# Side-chain edits in a nanobody designed against a TAP-C domain

The target was a TAP-C domain-containing protein from Pierini.

Target sequence: MDPRRLRVQNKTPSCKFETPLDDETKNSLINIFSKLTGLNSRQSTRCLEEKDWDLKIALEYFMKLLKLDNIECLTN

Starting nanobody, numbered sequentially along its chain: QVQLQESGGGLVQAGGSLRLSCAASGSISSPNLMGWYRQAPGKQRELLASIFNVGVTEYADSVKDRFTISRDNAKNTVYLQINSLKPEDTAVYYCNSLGLDRGGRRVTYWGQGTQVTVSS

The predicted pose of the binder on its target:
Amino acid sequence: MDPRRLRVQNKTPSCKFETPLDDETKNSLINIFSKLTGLNSRQSTRCLEEKDWDLKIALEYFMKLLKLDNIECLTN
Amino acid sequence: QVQLQESGGGLVQAGGSLRLSCAASGSISSPNLMGWYRQAPGKQRELLASIFNVGVTEYADSVKDRFTISRDNAKNTVYLQINSLKPEDTAVYYCNSLGLDRGGRRVTYWGQGTQVTVSS
Repeated sequence: MDPRRLRVQNKTPSCKFETPLDDETKNSLINIFSKLTGLNSRQSTRCLEEKDWDLKIALEYFMKLLKLDNIECLTN
Repeated sequence: QVQLQESGGGLVQAGGSLRLSCAASGSISSPNLMGWYRQAPGKQRELLASIFNVGVTEYADSVKDRFTISRDNAKNTVYLQINSLKPEDTAVYYCNSLGLDRGGRRVTYWGQGTQVTVSS
């Protein structure tokens, strides 16, 4: 058994998947989102922040904004 | 300017299938959201399916088991495969494009529509 795997409270599924995103990961998501949507990086950040950095949900949010012609809410 | 041209409509017997095509030409804002809508006489135009530039798709619940949207990037064409057709699918089918211009404003284009008529 690898001793490094025997921590008292390591490896809960929620903790592993709920670790706060670091800046490098956020920047990668912003770049991906901008490429997918055509938004600038600030607007992409607004969408991702609004949907808790969940790429799929942020894309659905953007698609809804397009359908409603409400992209102005992302200005800045 | 973008021009959208639908094709593939026509008269078909119930239970049949059609593949609708929407060819886009001109300077398309890319990425963009392409969609298929329909409108029957006396009814509101309804969204059936949409596909985002990278293949993210969305379907109306009423058609998701029979209709499939797809995209051919090389031909700049979006398709709607419509299977197991019923007389209530009779309508004019429209293609639509939603994108952003360089100023970040929504740009919308509609095709002229193609008639689908399903006989019993």

All structures and binding effects described here were computed, and none was measured in the laboratory.

(1) The first round made Arg106Thr in the binder's CDR3. Arg106 formed a salt bridge with target Asp69, hydrogen-bonded to the backbone of Leu66 and Lys67, and lay against Leu66 and Asp69. Computed binding went down sharply, and the variant could not be placed reliably. Short, neutral threonine presumably lacked the reach and charge for this network.

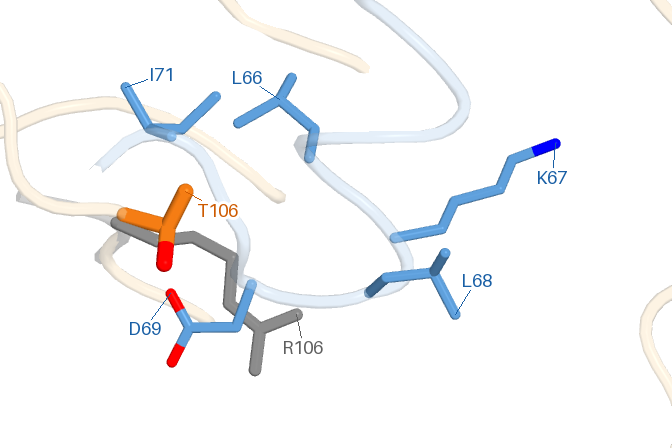
Arg106Thr overlaid on the earlier pose near target Leu66, Lys67 and Asp69, with the old side chain gray, the new one orange and target residues blue. Only one of the repeated predictions is pictured each time, with dashes for its possible hydrogen bonds; the description keeps to bonds found in a majority of the models.

(2) Glu58Leu replaced a CDR2 residue that formed a salt bridge with target Lys67. It was predicted to be highly damaging. No dependable binding geometry emerged, suggesting that a hydrocarbon side chain could not stand in for the lysine's charged partner.

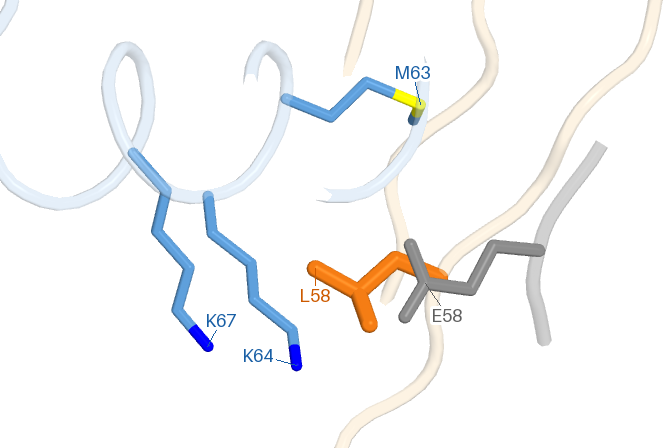
Glu58Leu with target Met63, Lys64 and Lys67.

(3) Val56Ile lengthened a CDR2 side chain resting on target Met63. The variant came out ahead in the prediction and became the incumbent. Ile56 touched both Met63 and Leu59, so its extra carbon probably covered more hydrophobic surface. This apparently outweighed a new proximity between the like charges of binder Glu58 and target Glu60.

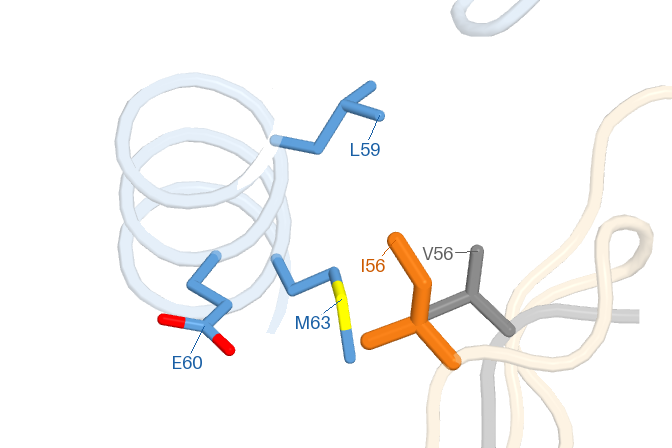
Val56Ile with target Leu59, Glu60 and Met63.

(4) The next round combined Pro31Lys + Gly99Ser. Pro31, in CDR1, sat against target Leu36 and Thr37, while Gly99, in CDR3, only grazed Leu66. The pair scored far below the incumbent in the prediction, with its placement uncertain. A long, charged lysine may have fitted poorly near target Lys35, but the two effects could not be separated.

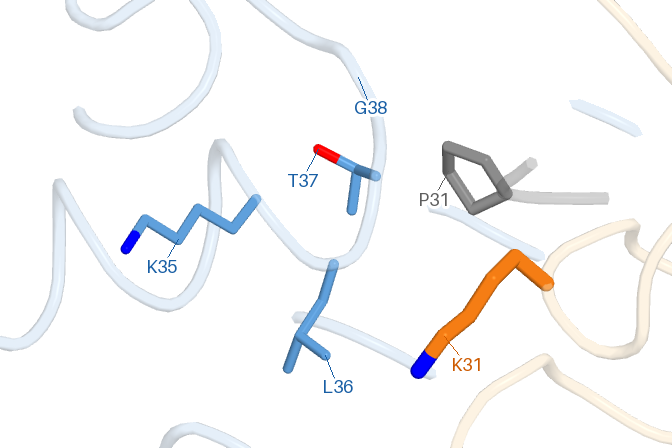
Pro31Lys overlaid on the earlier pose beside target Lys35 to Gly38.

(5) Pro31Lys + Asn53His paired the same proline replacement with a change in CDR2, where Asn53 brushed target Leu36. The predicted effect was strongly negative, again without a trustworthy pose. Lys31 was the common suspect in these two rounds, although it was never tested alone.

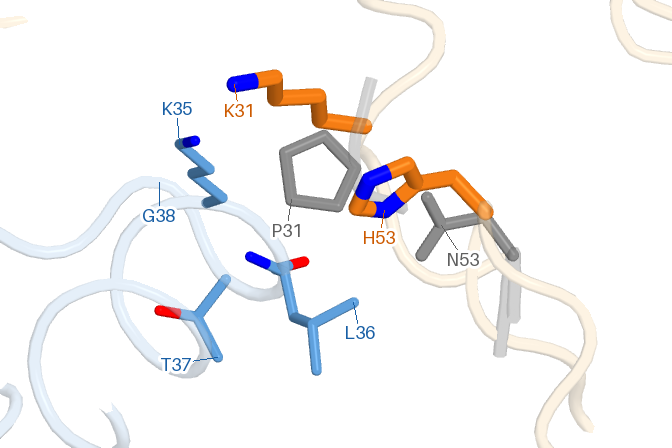
Pro31Lys + Asn53His beside target Lys35 to Gly38.

(6) Leu100Thr altered a CDR3 residue nestled against target Leu39, Phe62 and Leu66. The variant fell far behind in the prediction and had no well-defined position on the target. Smaller and more polar, threonine probably covered this hydrophobic cluster poorly.

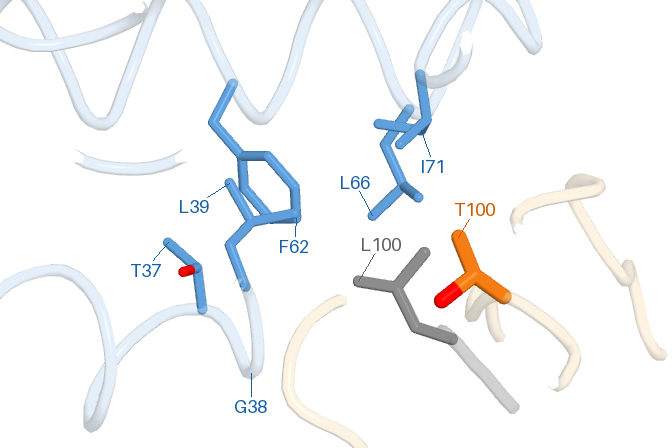
Leu100Thr overlaid on the earlier pose with target Leu39, Phe62 and Leu66.

(7) Pro31Ser exchanged the ring touching target Leu36 and Thr37 for a small polar residue. The edit was predicted to be advantageous and joined Ile56 in the incumbent. Ser31 kept the contact with Thr37. Elsewhere, binder Phe52 reached Thr37, binder Asn53 gained a hydrogen bond to the Leu36 backbone, and binder Glu58 no longer lay close to target Glu60. Removing the rigid proline may have let the neighbouring loops settle more closely.

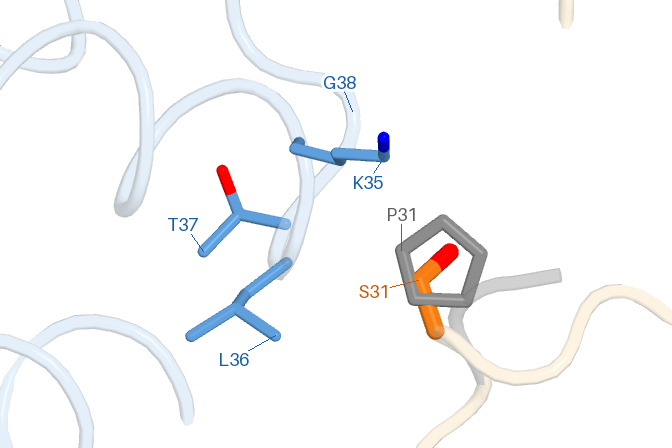
Pro31Ser beside target Lys35 to Gly38.

(8) Leu33Phe enlarged a CDR1 residue in contact with target Met63, Leu66 and Lys67. Computed binding dropped steeply, and the complex was left unresolved. Since phenylalanine is also hydrophobic, its bulk or flat shape was the likelier difficulty.

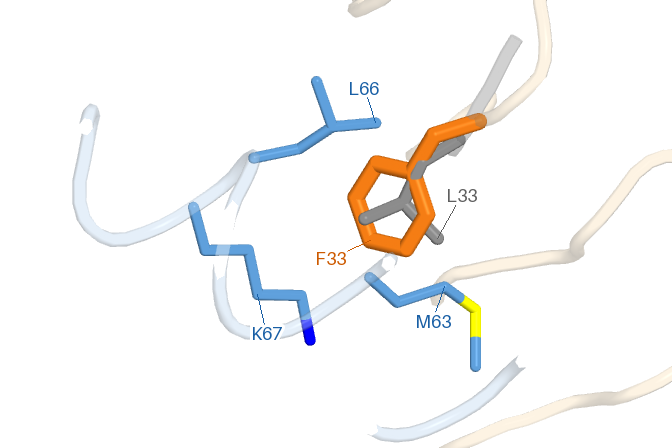
Leu33Phe with target Met63, Leu66 and Lys67.

(9) Ile56Ala + Leu98Trp shortened the residue covering target Leu59 and Met63 and enlarged a CDR3 leucine lying against target Leu66 and Lys67. The combination came out far behind in the prediction, with no credible pose. Lost packing at binder position 56, crowding at 98, or both could have been responsible.

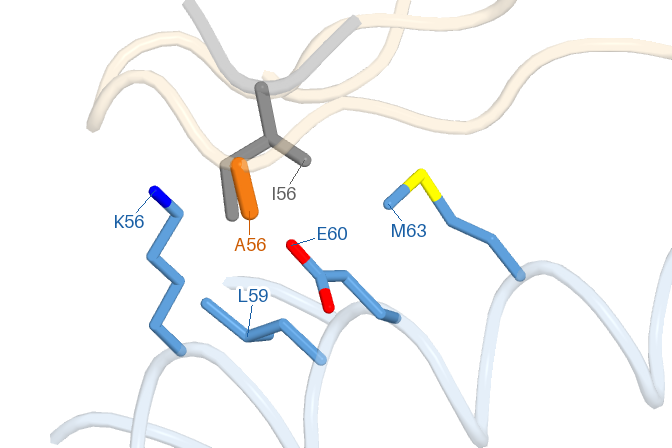
Ile56Ala with target Leu59, Glu60 and Met63.

(10) Phe52Trp + Asn53Phe changed adjacent CDR2 residues. Phe52 contacted target Thr37, Phe62 and Met63, and Asn53 touched Leu36 and hydrogen-bonded to its backbone. Together the edits were predicted to be severely damaging, and the binder's orientation became uncertain. Two larger aromatic groups may have overfilled the space, and phenylalanine's side chain could not donate a hydrogen bond, but neither edit was isolated.

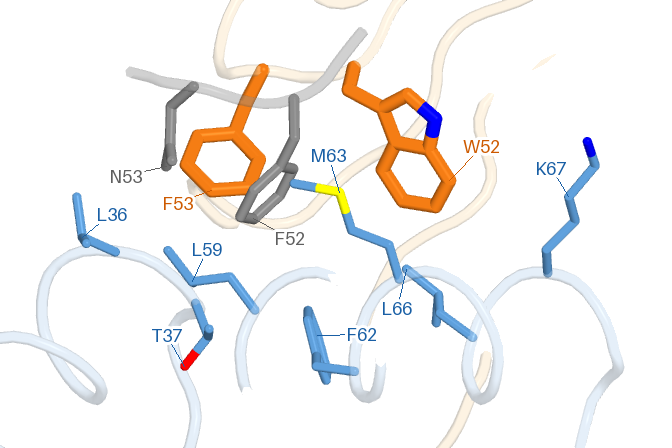
Phe52Trp + Asn53Phe with target Leu36, Thr37, Phe62 and Met63.

(11) Leu100His put an imidazole ring in place of the leucine contacting target Leu39, Phe62 and Leu66. Computed binding went down markedly, without a reliable pose. Threonine and histidine differ in size but are both polar, which suggested that this patch needed a nonpolar partner.

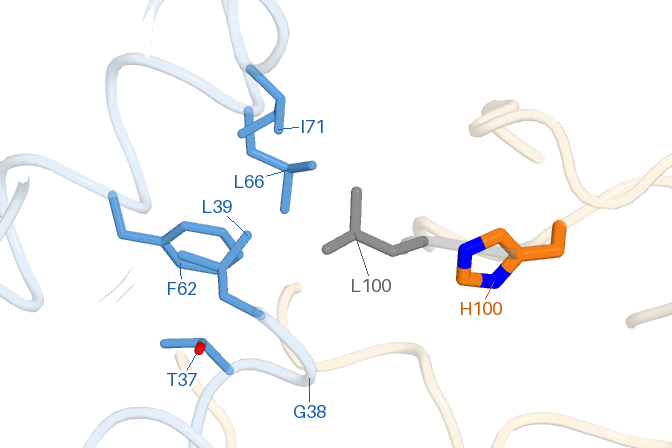
Leu100His overlaid on the earlier pose with target Leu39, Phe62 and Leu66.

(12) Leu33Arg introduced a positive charge where leucine met target Met63, Leu66 and Lys67. The predicted effect was heavily negative, and no convincing complex resulted. Repulsion from Lys67 may have contributed, although the similar result with phenylalanine pointed to a site too snug for larger residues.

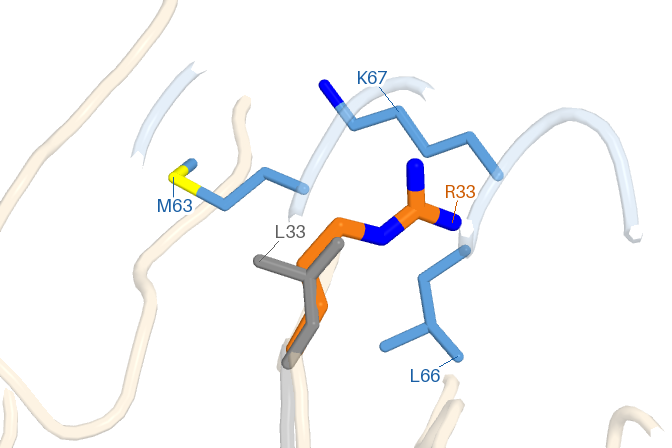
Leu33Arg overlaid on the earlier pose with target Met63, Leu66 and Lys67.

(13) Gly104Asn added a side chain to a CDR3 residue that made only glancing contact with target Ile71. In the prediction it scored far below the incumbent. Asn104 hydrogen-bonded to target Gln43 and binder Phe52 gained contact with Leu59, while binder Ser50 lost a hydrogen bond to Lys67. These changes did not readily explain so large a decline; the loop may have depended on glycine's flexibility.

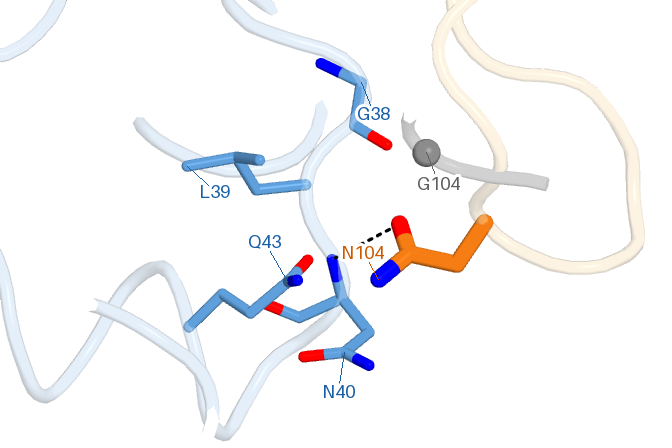
Gly104Asn with target Leu39, Asn40 and Gln43.

(14) Arg106Tyr substituted an aromatic residue for the arginine linking target Asp69 with the backbone of Leu66 and Lys67. It was predicted to be very damaging, and its pose remained doubtful. Tyrosine offered size and a hydroxyl, but probably could not replace a charged group that donates several hydrogen bonds.

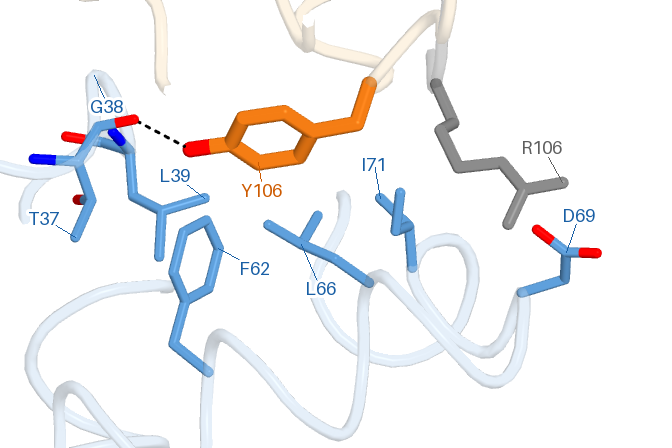
Arg106Tyr with target Leu66, Asp69 and Ile71.

(15) Arg106Ser placed a small hydroxyl-bearing residue at the same junction of target Leu66, Lys67 and Asp69. The variant finished far behind in the prediction. Ser106 did hydrogen-bond to Asp69, but the salt bridge and backbone bonds were gone, and binder Leu100 lost its packing against Leu66. A neutral hydrogen bond seemed a poor substitute for the arginine's network.

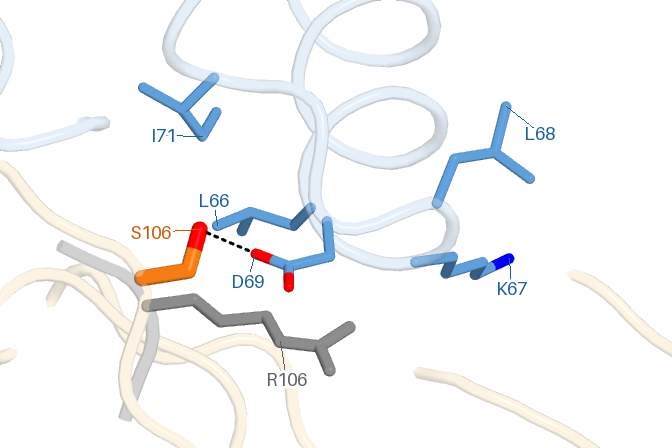
Arg106Ser with target Leu66, Lys67 and Asp69.

(16) Val54Leu + Gly99Ser edited two marginal contacts: Val54, in CDR2, skimmed target Leu36 and Leu59, and Gly99 grazed Leu66. Computed binding went up, and both edits entered the incumbent. Leu54 now rested against Leu36, Ser99 remained peripheral, and binder Glu58 again approached target Glu60. Leucine's longer reach was a plausible explanation, though the credit could not be assigned to either edit. Ser99's acceptability here also strengthened the suspicion of Lys31 in round 4.

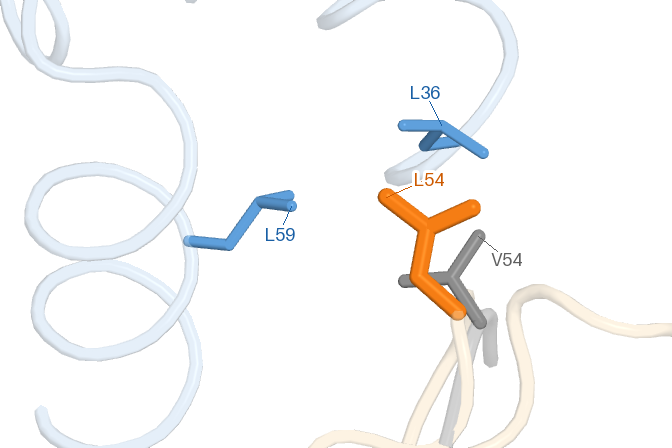
Val54Leu with target Leu36 and Leu59.

(17) Arg106Met put a long, uncharged side chain in place of the arginine bonded to target Asp69 and the Leu66 and Lys67 backbone. The predicted effect was strongly negative, with no secure placement. Length alone appeared insufficient: like threonine, tyrosine and serine, methionine lacked the charged guanidinium group.

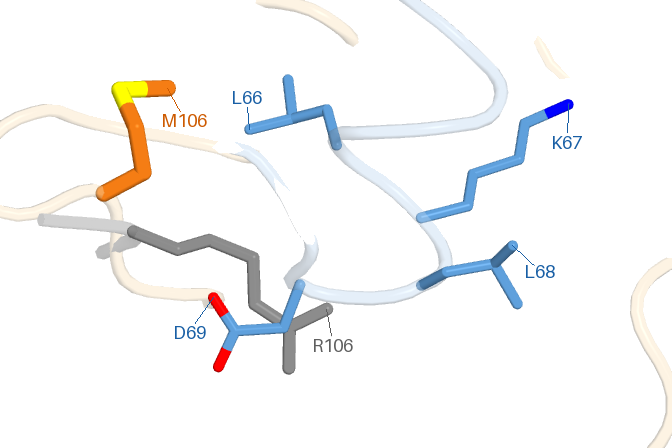
Arg106Met overlaid on the earlier pose with target Leu66, Lys67 and Asp69.

The best design overall came from round 16 and carried Pro31Ser + Val54Leu + Val56Ile + Gly99Ser. It came out far ahead of the starting nanobody in the prediction, with a confidently modelled interface in which Ser31 also hydrogen-bonded to the backbone of target Leu36.

Final sequence: QVQLQESGGGLVQAGGSLRLSCAASGSISSSNLMGWYRQAPGKQRELLASIFNLGITEYADSVKDRFTISRDNAKNTVYLQINSLKPEDTAVYYCNSLSLDRGGRRVTYWGQGTQVTVSS

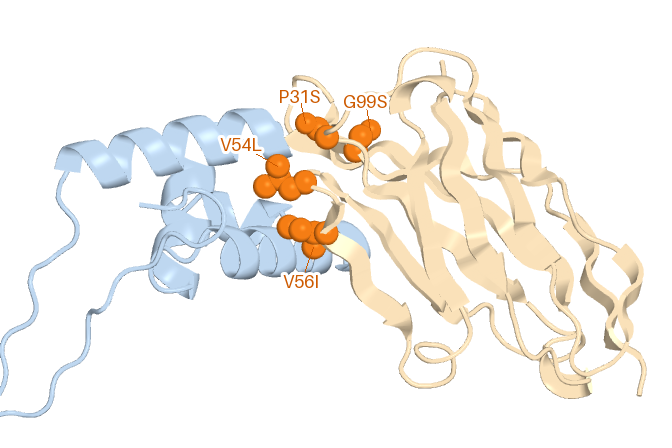
The final complex, with the target pale blue, the binder pale orange and the side chains that differ from the start shown as orange spheres.

Against this target, the predictions favored closely fitted hydrophobic side chains flanked by specific polar contacts. On the binder, Leu100 covered target Leu39, Phe62 and Leu66, while Leu33 and Leu98 met Leu66 and Lys67, with framework Leu47 also against Lys67. Phe52 lay on target Thr37, Phe62 and Met63. Modest aliphatic growth suited the CDR2 edge, with Ile56 on target Leu59 and Met63 and, less certainly, Leu54 on Leu36.

The favored polar anchors were binder Arg106, for target Asp69 and the nearby backbone, and binder Glu58, for target Lys67, which Ser50 also hydrogen-bonded. The backbone of target Leu36 was served by a small serine at binder position 31 and asparagine at 53.

The predictions argued against neutral replacements for Arg106 or Glu58, polar residues at binder position 100, larger residues at 33, and asparagine in place of Gly104. Lysine at 31, histidine at 53, alanine at 56 and larger aromatics at 52, 53 or 98 also appeared in disfavored designs, though only in combination with other edits.